A binder for this site on the limonene-1,2-epoxide hydrolase domain-containing protein from Pseudomonadota faced a mixed chemical problem. Lysines and acidic residues share the surface with leucines, isoleucines and prolines, and much of the site is loop. Covering nonpolar groups is generally favorable, but any charge or backbone amide buried along with them gives up water and needs a new partner.

The target sequence was: MVASTLSAEQKKDVFREMTQAWEAKDWQKCASLFAPDGVLHSVMLDPCVGRQAFLERIEKAAKPNKHVKLHIQRMGTADEALIVERIDEIIIDGVGRSVPTVGILEFDGALISLWREYYDRPTLLKALGLSADPHA

The starting design, a helical minibinder of 86 residues, was: SYEEEKRIMGNLVAAIEKASPDPSYEAGVEQVKIMVDDYLDKLAAAPKSEWNALEDEFYAELQQYLIDQGMYEQAKIAKAFYNAYI

Backbone model:
């Protein structure tokens, strides 16, 4: 029985690596931080189950004139979970809008097993210029 | 998945229809439906590794077609759908 449990600071470092990879559009690196069965879950959407599904989702989200910056505001732990408050900046054709977001991350060893996202979906849709949800 | 893409395309068509109440847009809306059907057929026939390129091409053609028809609000909807993934 060998289980690697990350310290709170190590968990924060994993998420900092995620934000840096994401901003660099290094999608393979982003996916490598997930466990093979890791789940990305925005609470109002169906869960994205598995590292490969996560990679496909973030690569689909990558558009030539779209840039996303994940501005960490604060991080802390509750039990073994990492909690991250962010303001996500979505820049399309040089015009940026911001969406406040809270993420909760769970880990299996050194890898992300769950990344659950809480945000106001109407605020996000408005930031993207939408009055209707494409995923409805 | 293909079923997810079909759902998104259904929502795209519905949004464009809602933005196109004037009868003068009828031909343009019908052409949008044709372009969507063609896109979905291309997805069904292609390996998933080609899907992002097909999506980019589809939205570029759709936006340009709508602009050329003077359907500017509809073109904005298409652009917003294209950028909707996070």
């Amino acid at each position: 029985m060998v289980a690697s449990t990350l310290s709170a600071e190590q968990k924060k470092d994993v998420f900092r690596e995620m934000t840096q990879a994401w901003e660099a559009k290094d999608w393979q690196k982003c996916a490598s931080l997930f466990a093979p069965d890791g789940v990305l879950h925005s609470v109002m959407l169906d869960p994205c189950v598995g590292r490969q599904a996560f990679l496909e989702r973030i690569e689909k989200a990558a558009k030539p004139n779209k840039h996303v910056k994940l501005h960490i505001q604060r991080m802390g732990t509750a039990d073994e979970a990492l909690i991250v408050e962010r303001i996500d900046e979505i820049i399309i054709d040089g015009v940026g809008r911001s969406v406040p977001t809270v993420g909760i991350l769970e880990f299996d060893g050194a890898l992300i097993s769950l990344w659950r996202e809480y945000y106001d979906r109407p605020t996000l849709l408005k930031a993207l210029g939408l009055s209707a949800d494409p995923h409805a | 998945s293909y079923e997810e893409e079909k759902r998104i395309m259904g929502n795209l068509v519905a949004a464009i229809e809602k933005a196109s109440p004037d009868p003068s847009y009828e031909a343009g809306v019908e052409q949008v439906k044709i372009m969507v059907d063609d896109y979905l057929d291309k997805l069904a026939a292609a390996p998933k590794s080609e899907w992002n390129a097909l999506e980019d091409e589809f939205y570029a053609e759709l936006q340009q077609y709508l602009i050329d028809q003077g359907m500017y609000e509809q073109a904005k909807i298409a652009k917003a759908f294209y950028n909707a993934y996070i």

Structures and outcomes alike were computed, and none was measured. Each mutant was made from the best design so far, the incumbent, and compared with it.

The mutation p.Tyr85Asp probably left the binder holding the target more tightly, by prediction, and was carried forward. In the binder's C-terminal loop, tyrosine had rested against target Arg57, Lys60 and His135. Aspartate kept the backbone hydrogen bond to target Lys66, formed a salt bridge with Lys60, hydrogen-bonded to His135 and touched Ala61. A carboxylate seemed to suit these basic surroundings better than a ring.

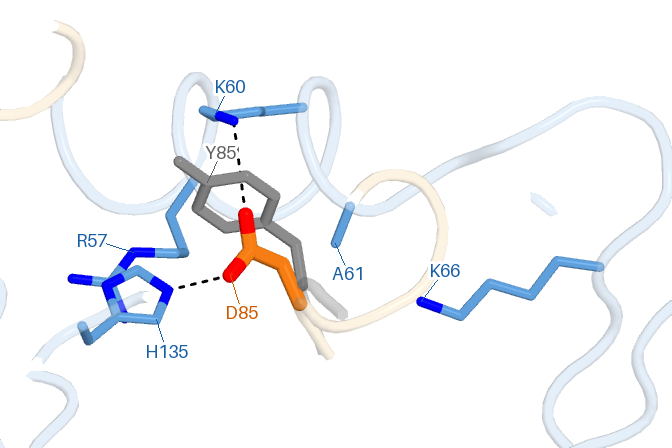
The p.Tyr85Asp site, with the old side chain gray, the new one orange, and target Arg57, Lys60, Ala61, Lys66 and His135 blue. Throughout, dashed lines are the polar contacts of just the one model drawn; the discussion ignores those that don't recur across predictions.

The predicted effect of p.Asn11Val on binding was strongly unfavorable. In helix 1, the binder's asparagine had hydrogen-bonded to the backbone of target Pro134 and Ala136. Valine's side chain cannot do that, a plausible cause, although the mutant could not be placed reliably on the target.

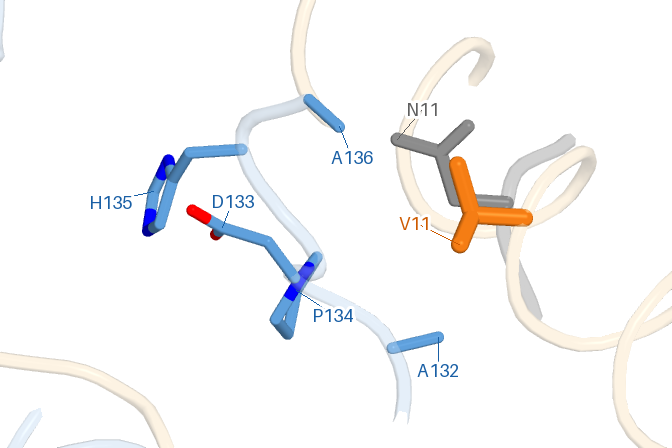
The p.Asn11Val site beside target residues Ala132 through Ala136.

For the mutant combining p.Asn52Asp, p.Glu55Arg and p.Asp85Tyr, binding was expected to be far weaker than the incumbent's. No dependable model of the complex emerged. Binder Glu55, in helix 3, had paired with target Lys60 and Lys63, which arginine would presumably repel. But the earlier gain at position 85 was also undone, and the marginal Asn52 changed too, so the blame could not be divided.

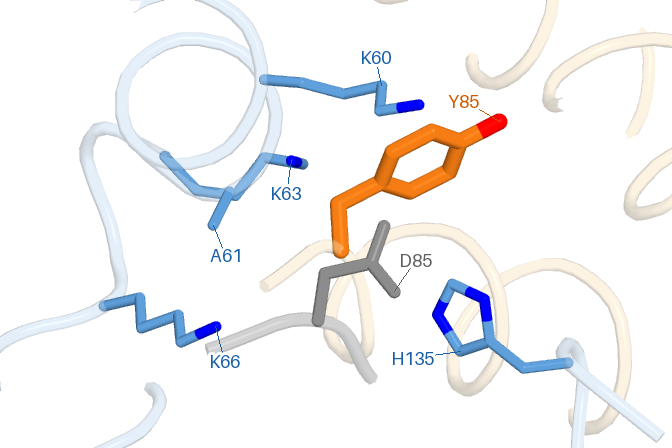
The p.Asp85Tyr site with target Lys60, Ala61, Lys63, Lys66 and His135.

In the model, p.Asn52Tyr likely made a looser binder than the incumbent. The helix 3 asparagine had only grazed target Glu59 and Lys60, whereas tyrosine lay against both, and binder Glu4 gained a salt bridge to target Arg57. These added contacts did not explain the loss.

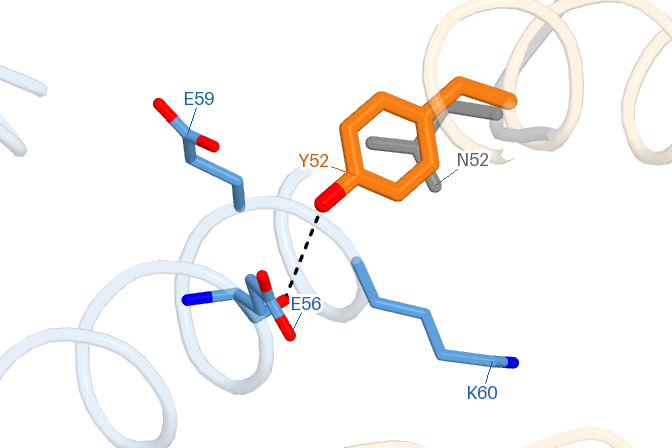
The p.Asn52Tyr site near target Glu56, Glu59 and Lys60.

The mutant carrying p.Glu5Asp, p.Ile8Val and p.Phe81Trp was predicted to bind more tightly than the incumbent, and replaced it. In helix 4, tryptophan kept phenylalanine's contacts with target Leu130 and Pro134 and also reached Ala132. In helix 1, Val8 still met target Pro134 and His135, Asp5 gave up the salt bridge to target Lys60, and the unchanged Glu4 gained a hydrogen bond to target His135. Broader coverage of the target loop by the indole was an attractive explanation, though no mutation was isolated.

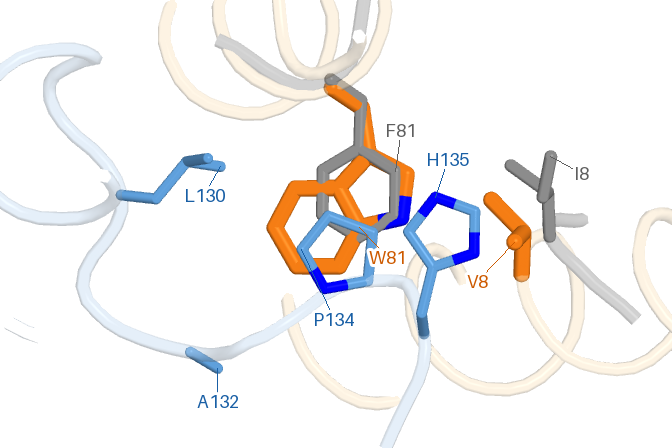
The p.Phe81Trp and p.Ile8Val sites with target Leu130, Ala132, Pro134 and His135.

The computed effect of p.Ala84Tyr on binding was unfavorable. Alanine, in the binder's terminal loop, had sat just within reach of target Leu128, Leu130 and Pro134. Tyrosine pressed against Pro134 and His135, while binder Val8 lost target His135 and binder Tyr82 lost target Pro64. The ring may have made room at its neighbors' expense.

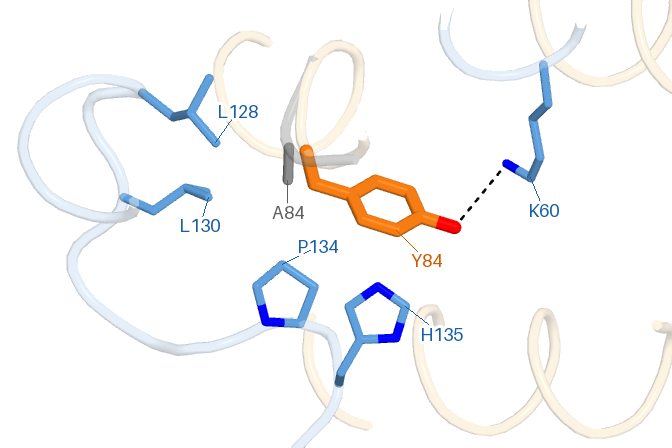
The p.Ala84Tyr site among target Lys60, Leu128, Leu130, Pro134 and His135.

With p.Trp81Val, expected binding was far weaker than the incumbent's. Valine still touched target Leu130 and Pro134 but missed Ala132, and packing was lost between binder Glu4 and target His135 and between binder Tyr82 and target Pro64. This single change argued that position 81 needed a large surface, beyond simply being nonpolar.

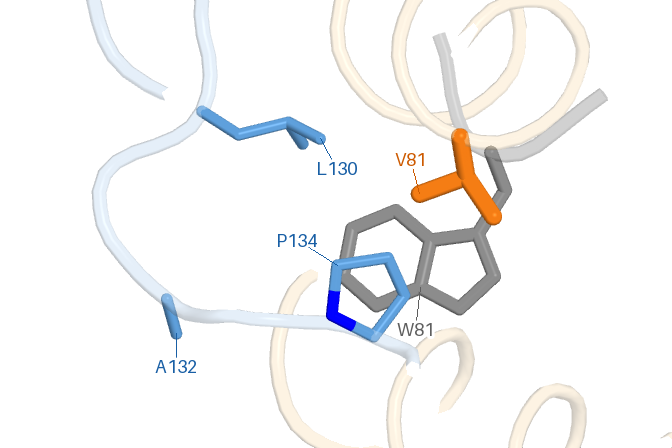
The p.Trp81Val site against target Leu130, Ala132 and Pro134.

Together, p.Asn11Lys, p.Leu54Ile and p.Trp81Tyr likely gave a looser binder, as modelled. Binder Lys11 preserved the hydrogen bonds to the target backbone and added another at Asp133, while position 54 in helix 3 made no lasting contact either way. Tyr81 fell short of target Ala132, and binder Glu4 and Val8 no longer lay against target His135. The smaller ring was a reasonable suspect, given the valine result, but lysine and isoleucine could not be cleared.

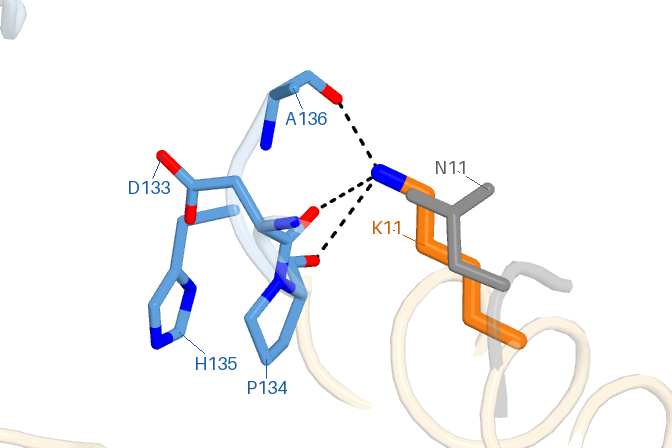
The p.Asn11Lys site beside target Asp133, Pro134, His135 and Ala136.

The p.Arg7Gly mutant was predicted to bind less tightly than the incumbent. Arginine had only brushed target Pro134, His135 and Ala136. Glycine retained a faint contact with Pro134, and binder Glu4 lost its hydrogen bond to target His135. Since glycine favors helices poorly, the cost may have come from a less steady helix 1.

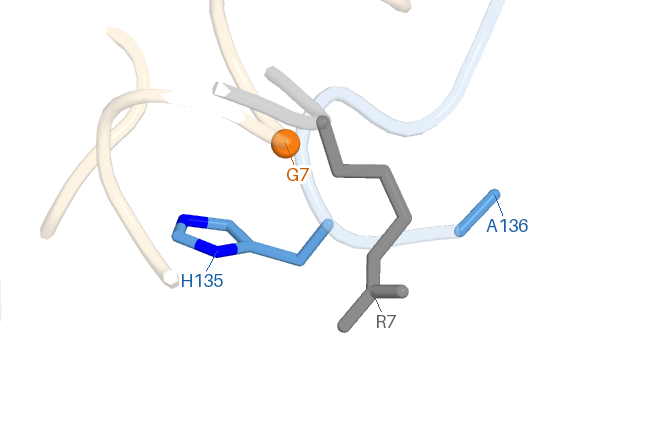
The p.Arg7Gly site near target His135 and Ala136.

The combination of p.Asp5Gln, p.Val8Phe and p.Asp85Ile probably left the binder with a much weaker hold, by prediction. Positions 5 and 8 kept their partners. Isoleucine lay against target Ala61 and Lys66 but lacked aspartate's hydrogen bonds to Lys66 and His135, and binder Glu4 also let go of target His135. This fitted a need for polar contacts at position 85, although the bulkier Phe8 could have contributed.

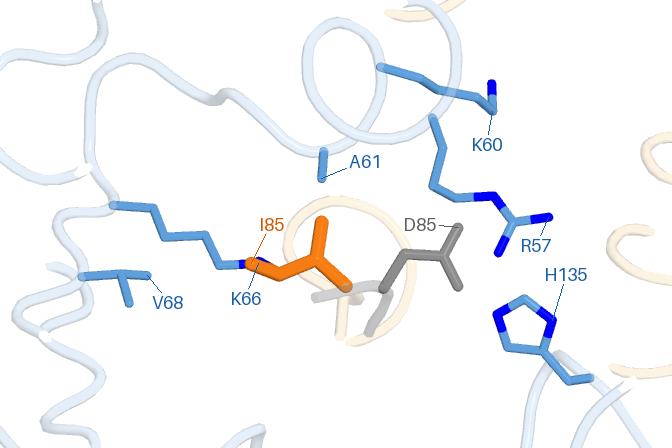
The p.Asp85Ile site with target Arg57, Lys60, Ala61, Lys66, Val68 and His135.

The predicted effect of p.Ala80Arg on binding was essentially nil, so the incumbent stayed. Alanine in helix 4 had touched target Leu130. Arginine also covered Gly129 and hydrogen-bonded to its backbone, gains perhaps offset by the cost of restraining and partly desolvating a long, charged side chain.

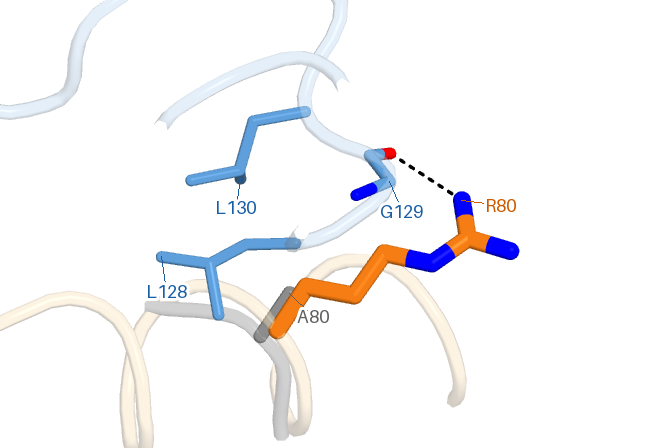
The p.Ala80Arg site beside target Leu128, Gly129 and Leu130.

For the mutant with p.Glu55Met, p.Lys79Arg and p.Tyr82Phe, binding was expected to be far weaker than the incumbent's. Methionine touched target Lys60 but forfeited the salt bridges to Lys60 and Lys63. In helix 4, Arg79 maintained the pairing with target Asp93, while Phe82 kept target Lys63 and lost Pro64. Binder Asp85 also lost its hydrogen bonds to target Lys66 and His135. Removing the acid between the lysines was a plausible cause, but was not tested alone.

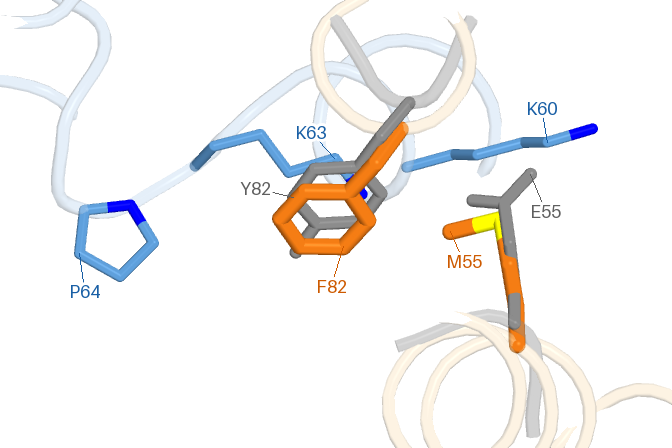
The p.Glu55Met and p.Tyr82Phe sites with target Lys60, Lys63 and Pro64.

As modelled, p.Val8Met, p.Trp81Tyr and p.Asp85Tyr likely made a looser binder than the incumbent. Met8 kept valine's partners, and Tyr81 again missed target Ala132. Tyr85 spread over target Arg57, Lys60, Ala61 and His135, but neither it nor binder Glu4 hydrogen-bonded to that histidine. Either tyrosine could have been costly, judging by the earlier mutants.

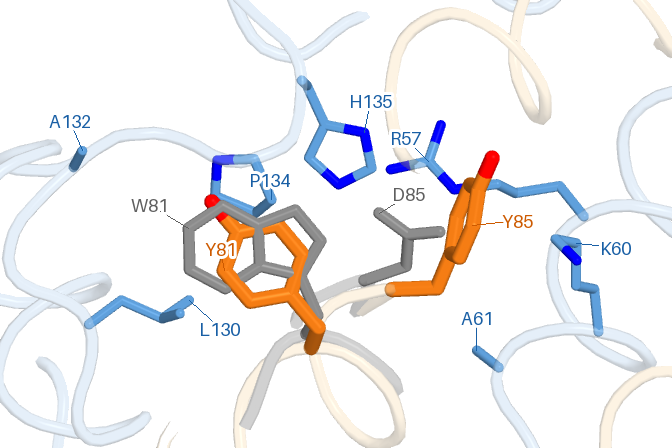
The p.Asp85Tyr and p.Trp81Tyr sites with target Arg57, Lys60, Ala61, Leu130, Ala132, Pro134 and His135.

The mutant bearing p.Glu4Asp, p.Lys48Asp and p.Tyr82Ala was predicted to bind far less tightly than the incumbent. Its position on the target was too uncertain to interpret. Previously, binder Glu4 had hydrogen-bonded to target His135, Tyr82 had leaned on target Lys63 and Pro64, and Lys48 in helix 3 had scarcely reached target Glu56. Shortening the acid, removing the ring or reversing the charge could each have mattered.

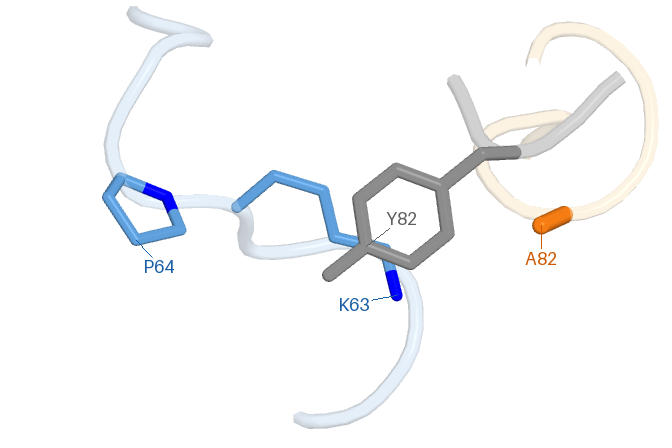
The p.Tyr82Ala site beside target Lys63 and Pro64.

The mutation p.Ala80Leu probably tightened binding, according to the prediction, and this mutant became the incumbent. Leucine extended alanine's contact with target Leu130 to Gly129. Arginine had covered the same residues without benefit, suggesting that the patch preferred an uncharged partner. The gain came even though binder Glu4 now sat near the like charge of target Asp46.

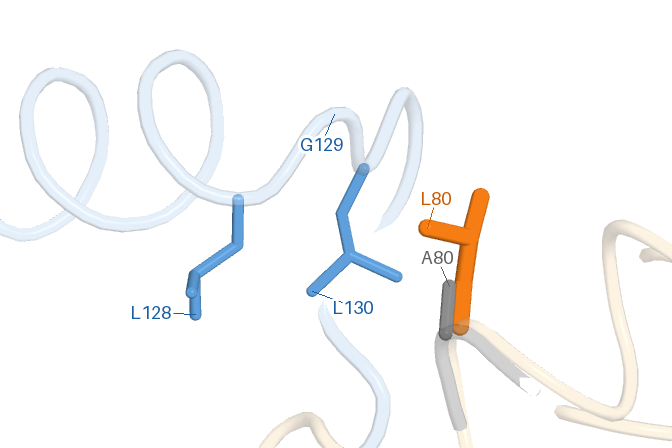
The p.Ala80Leu site beside target Leu128, Gly129 and Leu130.

The computed effect of p.Gln63His on binding was about neutral, and it was not kept. Neither side chain at this helix 3 position made steady contact with the target. Salt bridges appeared from binder Asp5 to target Lys60 and from binder Lys48 to target Glu56, without evident benefit.

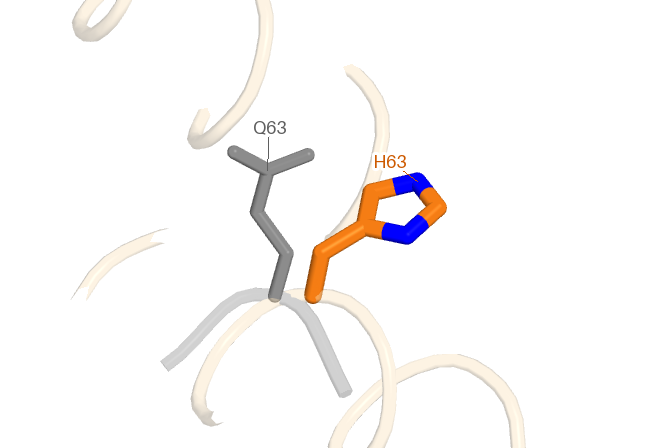
The p.Gln63His site, with no target residue near enough to draw.

With p.Leu80Tyr, binding was expected to be weaker than the incumbent's. Tyrosine kept target Gly129 and reached Ile92 and Leu128, but left Leu130. Other contacts shifted too: binder Asp85 regained a salt bridge to target Lys60, while binder Arg7 lost target Ala136. The ring may have been too large to sit where leucine did.

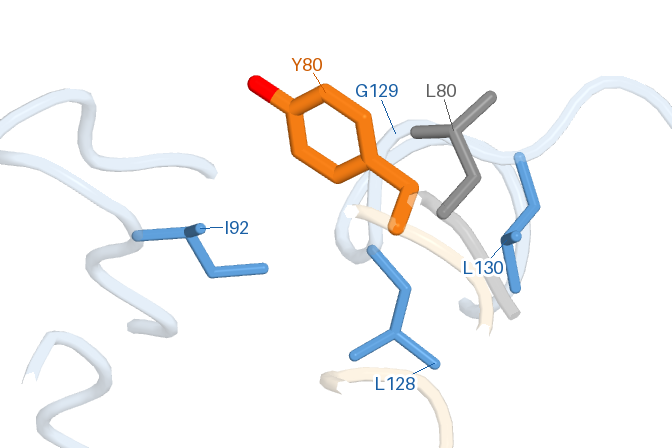
The p.Leu80Tyr site with target Ile92, Leu128, Gly129 and Leu130.

The best design overall therefore carried p.Glu5Asp, p.Ile8Val, p.Ala80Leu, p.Phe81Trp and p.Tyr85Asp. It was predicted to bind far better than the starting design, with a confidently modelled interface.

Its sequence was: SYEEDKRVMGNLVAAIEKASPDPSYEAGVEQVKIMVDDYLDKLAAAPKSEWNALEDEFYAELQQYLIDQGMYEQAKIAKLWYNADI

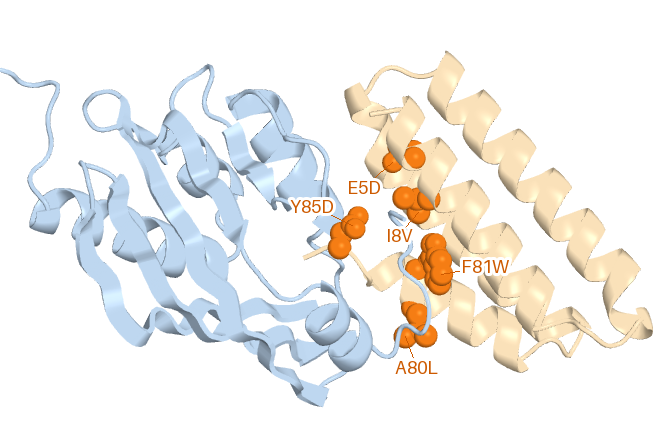
The whole final complex, with the target pale blue, the binder pale orange and the side chains that differ from the start as orange spheres.

Taken together, the predictions favored a binder that covered the target loop from Gly129 to Ala136 with well-sized nonpolar groups and gave its backbone a hydrogen-bond partner. On the binder, that meant leucine at 80, tryptophan at 81 and a polar side chain such as asparagine at 11, with Arg7 and Val8 alongside. Near the target's lysines and His135, they favored acids. Binder Asp85 had the clearest support, and its hydrogen bonds to target Lys66 and His135 persisted in the final model although its salt bridge did not. The case for binder Glu55 between target Lys60 and Lys63, Glu4 at target His135 and Tyr82 against target Lys63 rested on combined mutations and was less certain. The predictions disfavored valine at binder positions 11 and 81, glycine at 7, removal of the acids at 55 and 85, and tyrosine at 52, 80 or 84, where extra bulk made new contacts yet weakened the expected binding.